The target is a bacterial response regulatory domain-containing protein.

Target sequence: MAKVLLVESDEGTRYLYKVAITFQRIDVEEAENLGQAIELLKRDKYDLVLFDIMTEDFDNLNIFDELKKAKDGIPVVIVSDLKNSSAMKHASILGACDYLVKSENTIGDIIKRVRSIVDDKAKA

Starting nanobody, numbered sequentially along the chain: QVQLVETGGGSVQAGDSLTLSCAASERISRMVLMGWYRQVPGKEREPVAALFVGDGSTNYADSVEGRFTISRDNAKNTMYLRMSSLKPEDTAVYYCAAFGYDSSGRQYEYWGQGTQVTVSS

Folding the sequences together gives this model.
Amino acid sequence: MAKVLLVESDEGTRYLYKVAITFQRIDVEEAENLGQAIELLKRDKYDLVLFDIMTEDFDNLNIFDELKKAKDGIPVVIVSDLKNSSAMKHASILGACDYLVKSENTIGDIIKRVRSIVDDKAKA
Amino acid sequence: QVQLVETGGGSVQAGDSLTLSCAASERISRMVLMGWYRQVPGKEREPVAALFVGDGSTNYADSVEGRFTISRDNAKNTMYLRMSSLKPEDTAVYYCAAFGYDSSGRQYEYWGQGTQVTVSS
């Protein structure tokens, strides 16, 4: 069974994503911030990181460098309130598999995208 | 305590349609997801359809997408699963479930007792 590391600081939103991802028959491990996520990546194996980036945290573009140091080659999907093309290009340049703007994607859209990436990785 | 009761199960032929209902004994507060799951004996319970309460979006297992539709009647505290173009592999016990938070902030997970759906070839 595939396993996702969910990084989300808001407890209510974190539960929503956990239940939604579990519906897709994907195991979920939760982290409240980047630091917890890095510690979990060192201890366990994951098929994807789903990272809900807060607007104030976006200027810290070293998130991928820190994740890559902890686990190279792991797919990262960003969820964010920011919808400008510069942020999207930055995430792509830094190696994100996808960048999903919350105002443009339903919960169903987000978990379908997660399922798709996990399925593609399982084929490789 | 909230009780979920599934009805509408039965035996049908391949190609037929069937609608399952899931009635809640009372209004469920702070719900985040309502869903249908199914289980074949000797196998793990698997998800079938979900309705996300916050944005109204839905998600379906690949095996049923395009054939099954989840819907809700808020006034009756009832969820439905309309199943069309049924196949023998849809034979299972179907469970409805609700996930959310109670008034004390504790996460809850309510399940029905299940209803049998049998599809003959």

None of these binders has been made or tested; all structures and binding effects are computed predictions.

## Variant 1: L33W

L33, in the binder's CDR1, rests against V19 on a target helix. Once L33W is introduced, the predicted interaction weakens sharply. The complex cannot be modelled reliably, so I can only infer that the rigid indole is too large for the space. The starting design remains the current lead.

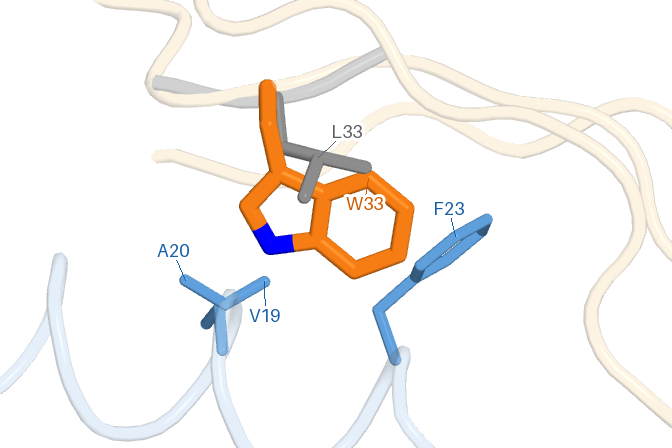
L33W overlaid on the earlier pose near target V19, A20 and F23, with the old side chain gray, the new one orange and target residues blue. Dashes in these pictures mark polar contacts in a single prediction; some don't hold up in repeat predictions, and the text doesn't count them.

## Variant 2: S57H

S57, in CDR2, touches target T106 and hydrogen-bonds to the backbone of G108. The S57H change seems to hurt modelled binding badly, and no dependable pose emerges. Glycine lets a partner come very close to the main chain, and an imidazole probably cannot fit where the small hydroxyl does.

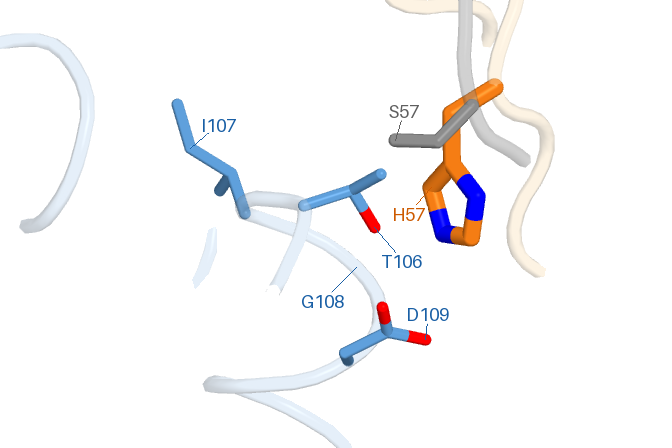
S57H beside target T106, I107, G108 and D109.

## Variant 3: F52W

The ring of F52, in CDR2, bridges two target helices, contacting A20 on one and I107, G108 and I111 on the other. Predicted engagement of the target by the F52W variant wanes, and its placement is uncertain. Tryptophan keeps the aromatic character, so its extra width is the likely problem.

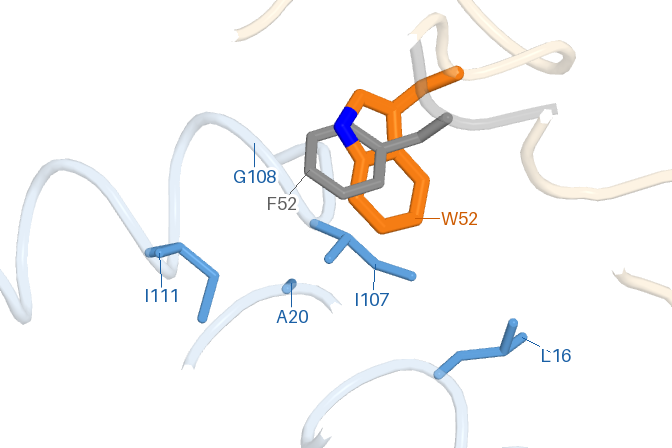
F52W among target L16, A20, I107, G108 and I111.

## Variant 4: L33H+D55N

Binder L33 contacts target V19, while D55 in CDR2 touches target T106 and hydrogen-bonds to the I107 backbone. With L33H+D55N, the binder's predicted hold loosens greatly, leaving no trustworthy geometry. A polar ring may suit the valine poorly, or the neutral amide may be a weaker backbone partner than the carboxylate; the pair does not separate these possibilities.

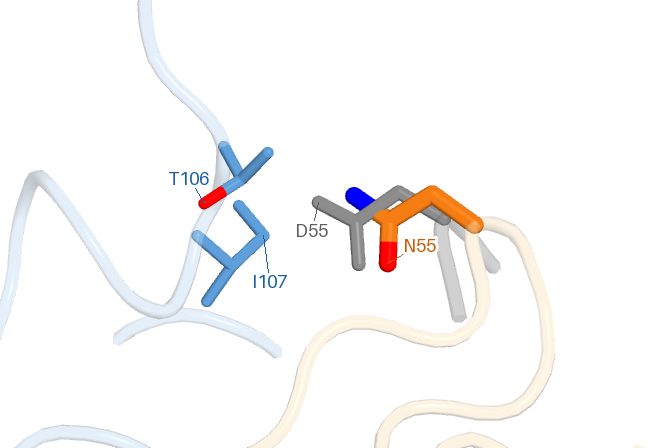
D55N overlaid on the earlier pose, near target T106 and I107.

## Variant 5: F52L

Here leucine replaces the binder ring that lies against target A20, I107, G108 and I111. The F52L variant should bind less tightly than the current lead, and its pose is unresolved. Hydrophobicity alone appears insufficient: a shorter, branched side chain probably cannot cover both helices as a flat ring does.

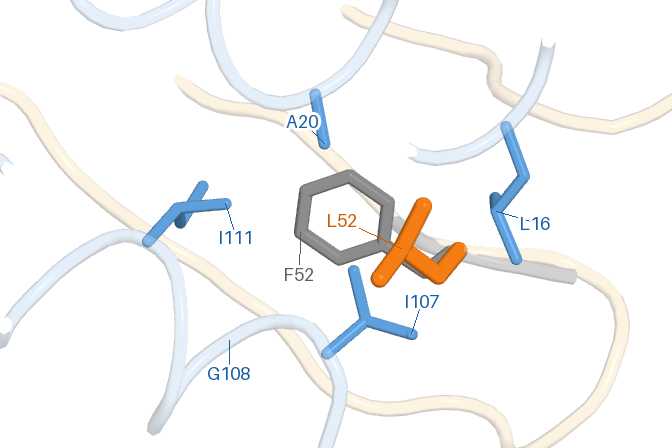
F52L overlaid on the earlier pose, among target L16, A20, I107, G108 and I111.

## Variant 6: F52T+D55S

These substitutions shorten both F52, which spans the target helices, and D55, which bonds to the target's I107 backbone. F52T+D55S is predicted to be strongly affinity-reducing, with no credible arrangement of the complex. Threonine presumably leaves much of the ring's space empty, and serine may not reach the backbone, though their shares are unknown.

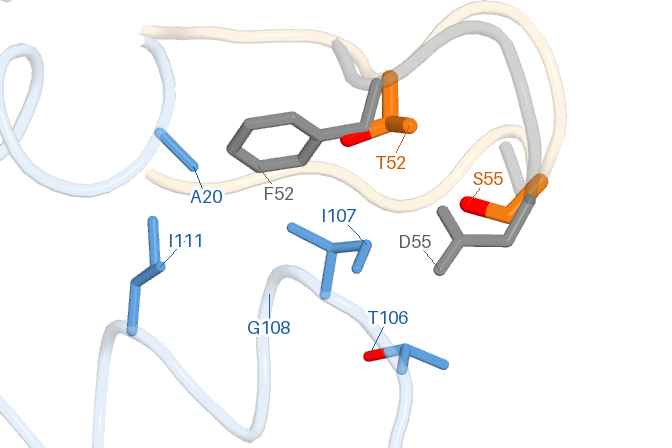
F52T+D55S overlaid on the earlier pose, near target A20, T106, I107, G108 and I111.

## Variant 7: G54A+F99K

G54 in CDR2 makes no consistent contact with the target, and F99 in CDR3 lies against target V19. Once G54A+F99K is introduced, the predicted interaction strengthens markedly, and this becomes the current lead.

A54 only grazes target I107, and K99 keeps the V19 contact, presumably through its aliphatic stem. Those contacts hardly explain so large a gain. Alanine might stiffen CDR2, or lysine might suit a partly exposed site, but neither is tested alone.

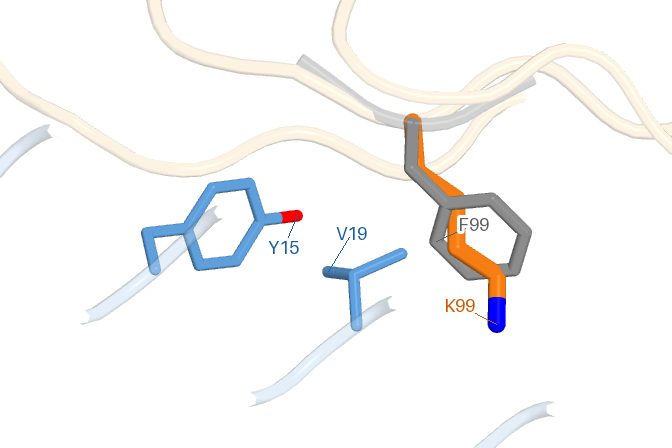
F99K beside target Y15 and V19.

## Variant 8: F52D+S57G

Binder F52 covers the nonpolar patch around target A20 and I107, and S57 bonds to the target's G108 backbone. The F52D+S57G change seems to hurt predicted binding severely, and the model finds no convincing fit. Burying a carboxylate in that patch would be costly, and glycine has no hydroxyl to offer; either could contribute.

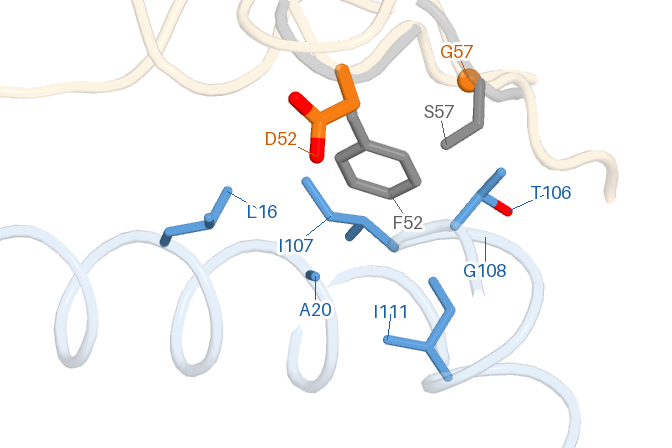
F52D+S57G overlaid on the earlier pose, near target L16, A20, T106, I107, G108 and I111.

## Variant 9: F52Y

This adds a hydroxyl to the binder ring contacting target A20, I107, G108 and I111. Predicted engagement by the F52Y variant intensifies, making it the current lead.

Y52 keeps A20, I107 and G108 but leaves I111. Binder N59 gives up target F23 and its hydrogen bond to Q24, instead meeting G108 and bonding to its backbone. Binder D62 gains a salt bridge to target R115, while binder E46 loses one to R25. Tyrosine shows no hydrogen bond of its own, so I suspect it preserves the ring's fit while letting its neighbors settle differently.

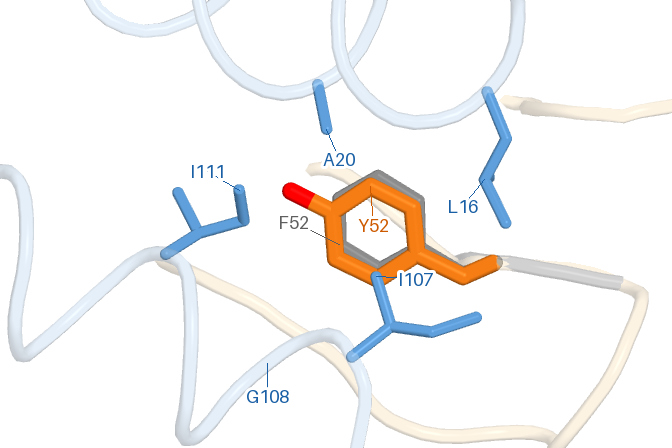
F52Y among target L16, A20, I107, G108 and I111.

## Variant 10: V32Y+D55T

V32 in CDR1 nestles against target Y15 and L16; binder D55 now both touches target I107 and bonds to its backbone. With V32Y+D55T, the modelled hold loosens drastically, and the binder has no well-defined position. Tyrosine may crowd the helix, and threonine may be a poor stand-in for the carboxylate.

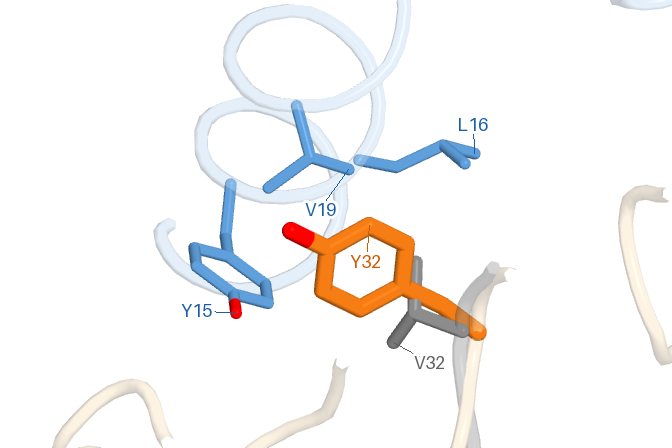
V32Y overlaid on the earlier pose, near target Y15, L16 and V19.

## Variant 11: L33M+Y108T

Binder L33 sits against target V19, while Y108 in CDR3 by now only brushes target Y15. The L33M+Y108T variant should bind more tightly than the current lead, and it takes over that role.

M33 retains V19, and the backbone of T108 hydrogen-bonds to Y15. Binder Y101 and Q107 both gain hydrogen bonds to target E11, with Y101 also leaning against it. Flexible methionine may adapt well to the helix, and the smaller threonine may let CDR3 settle closer, but the credit belongs to the pair.

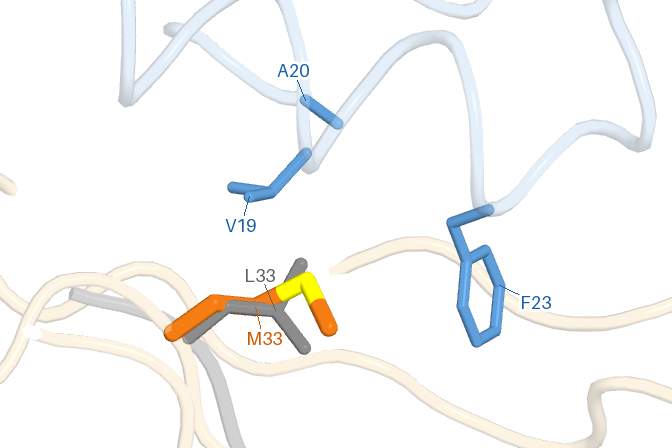
L33M beside target V19, A20 and F23.

## Variant 12: S57G+Y101N

Binder S57 contacts target T106 and the G108 backbone. Y101, in CDR3, hydrogen-bonds to target E11 and lies against E11 and Y15. S57G+Y101N is predicted to be affinity-reducing.

G57 makes only glancing contact with T106 and G108, and N101 keeps Y15 but loses E11. The bonds from binder Q107 to E11 and from T108 to Y15 also disappear. Shortening both side chains probably loosens two separate polar anchors.

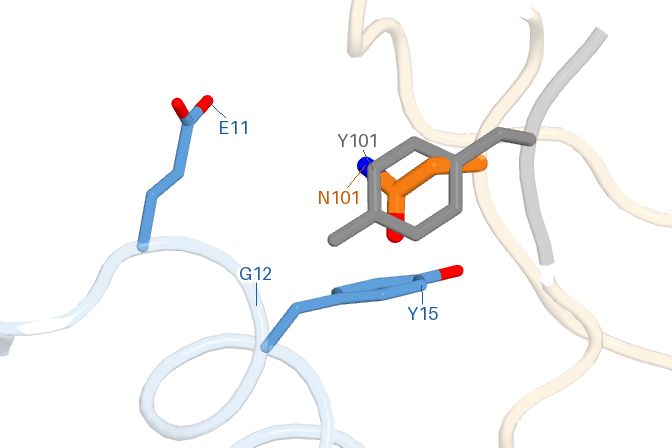
Y101N beside target E11, G12 and Y15.

## Variant 13: V32G+D55R

Binder V32 supplies nonpolar contact with target Y15 and L16, and D55 bonds to the target's I107 backbone. Once V32G+D55R is introduced, the predicted interaction weakens greatly, with no reliable structure to inspect. Glycine likely leaves a gap. Arginine, meanwhile, replaces an acid near the start of a target helix, where exposed backbone amides generally favor negative charge.

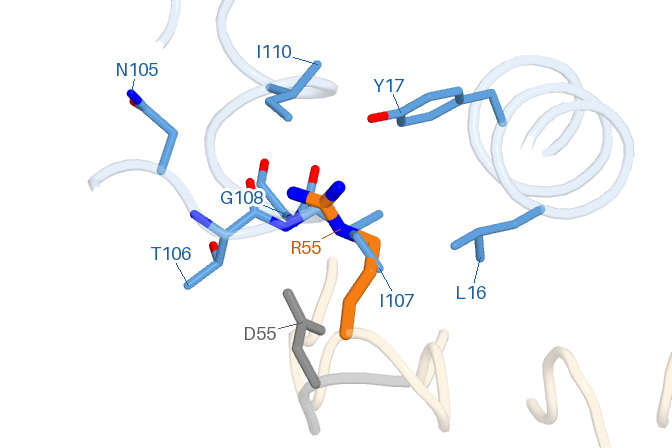
D55R overlaid on the earlier pose, near target L16, Y17, N105, T106, I107, G108 and I110.

## Variant 14: Y52I+N59Y

In the current lead, Y52 contacts target L16, A20, I107 and G108. Its CDR2 neighbor N59 touches target F23, G108 and I111 and bonds to the G108 backbone. The Y52I+N59Y change seems to hurt computed binding considerably.

I52 reaches only L16 and I107, while Y59 lies against F23 and Q24. Binder M33 picks up F23, but both substituted positions lose G108, which plausibly undermines the grip on that helix.

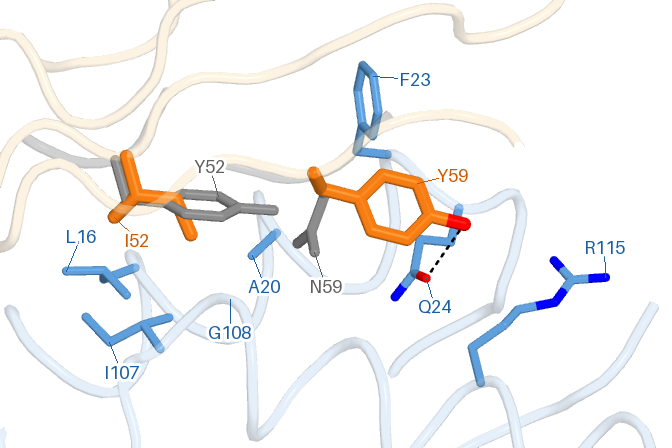
Y52I+N59Y among target L16, A20, F23, Q24, I107, G108 and R115.

## Variant 15: M33V+A50M

Binder M33 touches target V19, and A50 in CDR2 sits against target F23. Predicted engagement by the M33V+A50M variant wanes steeply.

The binder shifts, with V33 and M50 both meeting F23. Binder V32 gains V19, Y37 bonds to the F23 backbone, and Y52 regains I111. However, framework P47 loses target F23 and R25, and N59 loses I111. Methionine may take up room that F23 needs, although the shorter valine could also drive the movement.

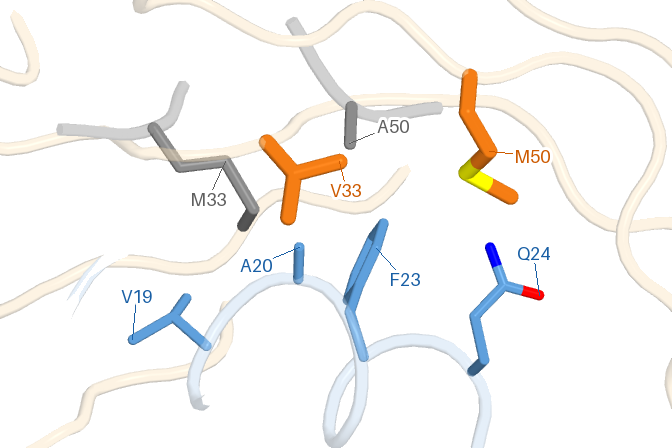
M33V+A50M near target V19, A20, F23 and Q24.

## Variant 16: D55Y

Binder D55, which touches target I107 and bonds to its backbone, now changes on its own. With D55Y, the predicted hold loosens dramatically, and no pose can be trusted. This isolates a cost at position 55, consistent with the paired substitutions there. A compact carboxylate probably caps the helix end in a way the bulky phenol cannot.

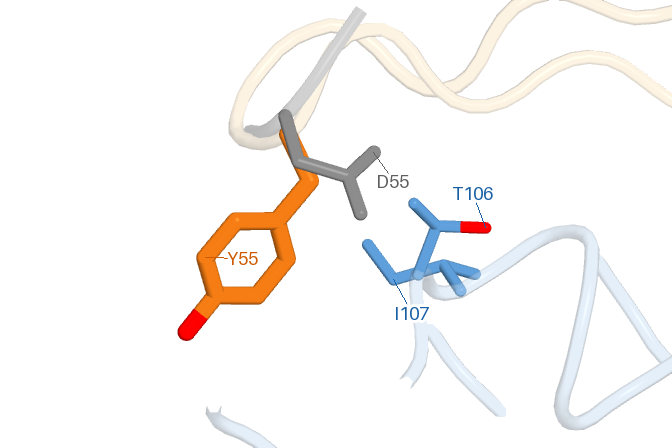
D55Y overlaid on the earlier pose, near target T106 and I107.

## Variant 17: V32F+N59I

Binder V32 contacts target Y15 and L16; N59 touches target F23, G108 and I111 and bonds to the G108 backbone. The V32F+N59I variant should bind far less tightly than the current lead.

F32 adds V19 and I59 adds Q24, while binder Y52 and Y101 bond to the backbones of target A20 and G12, respectively. Yet isoleucine cannot make the G108 hydrogen bond, and Y52 leaves G108 too. Binder E65 loses its salt bridge to target K112, and G100 its backbone bond to target Y15. The added nonpolar contact apparently fails to compensate.

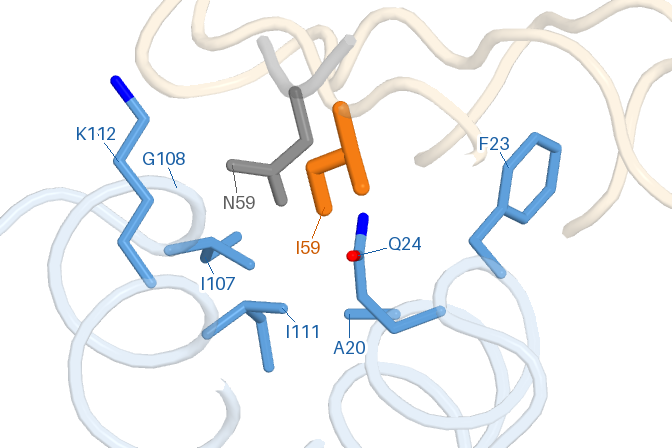
N59I near target A20, F23, Q24, I107, G108, I111 and K112.

## Variant 18: S57T

This adds just a methyl group to binder S57, which touches target T106 and bonds to the G108 backbone. S57T is predicted to be a strongly affinity-reducing change.

T57 keeps T106 but loses the hydrogen bond. Binder Y52 and N59 also lose G108, including the N59 backbone bond. The branch likely holds CDR2 away from the helix, so retaining a hydroxyl is not enough.

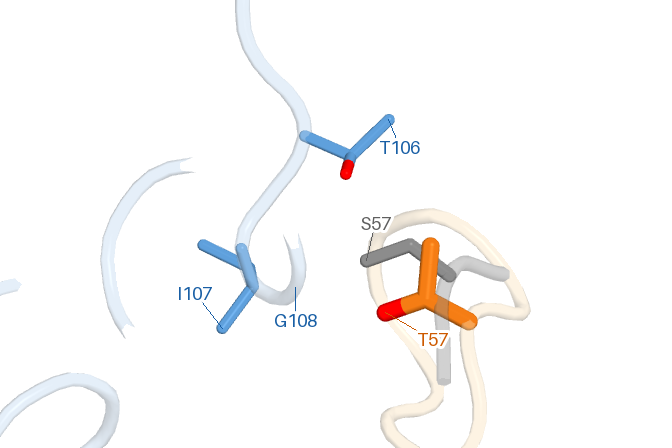
S57T beside target T106, I107 and G108.

## What this target wants from a binder

The best design overall is variant 11, carrying L33M+F52Y+G54A+F99K+Y108T. Its interface is modelled confidently, and it is predicted to bind far better than the start.

Final sequence: QVQLVETGGGSVQAGDSLTLSCAASERISRMVMMGWYRQVPGKEREPVAALYVADGSTNYADSVEGRFTISRDNAKNTMYLRMSSLKPEDTAVYYCAAKGYDSSGRQTEYWGQGTQVTVSS

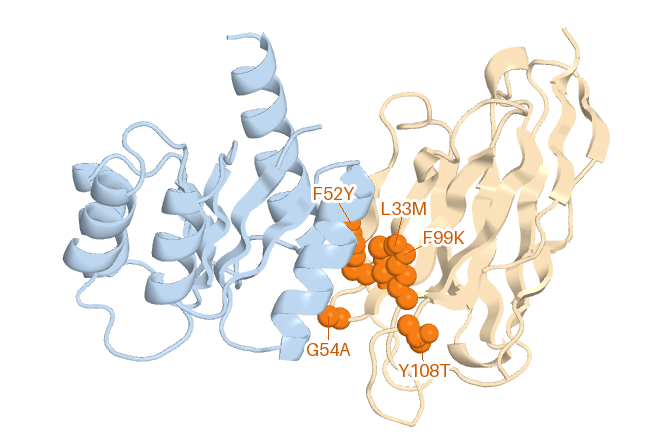
The final complex, with the target pale blue, the binder pale orange and the side chains that differ from the start as orange spheres.

The predictions favor a close CDR2 fit around target T106, I107 and G108. Binder position 52 wants a six-membered aromatic ring, preferably tyrosine; tryptophan and leucine both fare worse. Around it, the models favor aspartate at 55, serine at 57 and asparagine at 59, compact polar groups that bond to the target backbone. The evidence at 59 comes only from paired substitutions.

Along the target's Y15 to F23 helix, the favored binder residues are modest in width: valine at 32, methionine or leucine at 33, and alanine at 50, with framework Y37 and P47 also meeting F23. In CDR3, K99 lies against target V19, Y101 and Q107 bond to E11, and the backbones of G100 and T108 bond to Y15. Framework E65 adds a salt bridge to target K112. A54 with K99, and M33 with T108, are supported as pairs.

The predictions argue against bulky rings at binder positions 32, 33 and 55, against anything larger than serine at 57, and against trading the backbone hydrogen bonds at target I107 and G108 for extra nonpolar contact.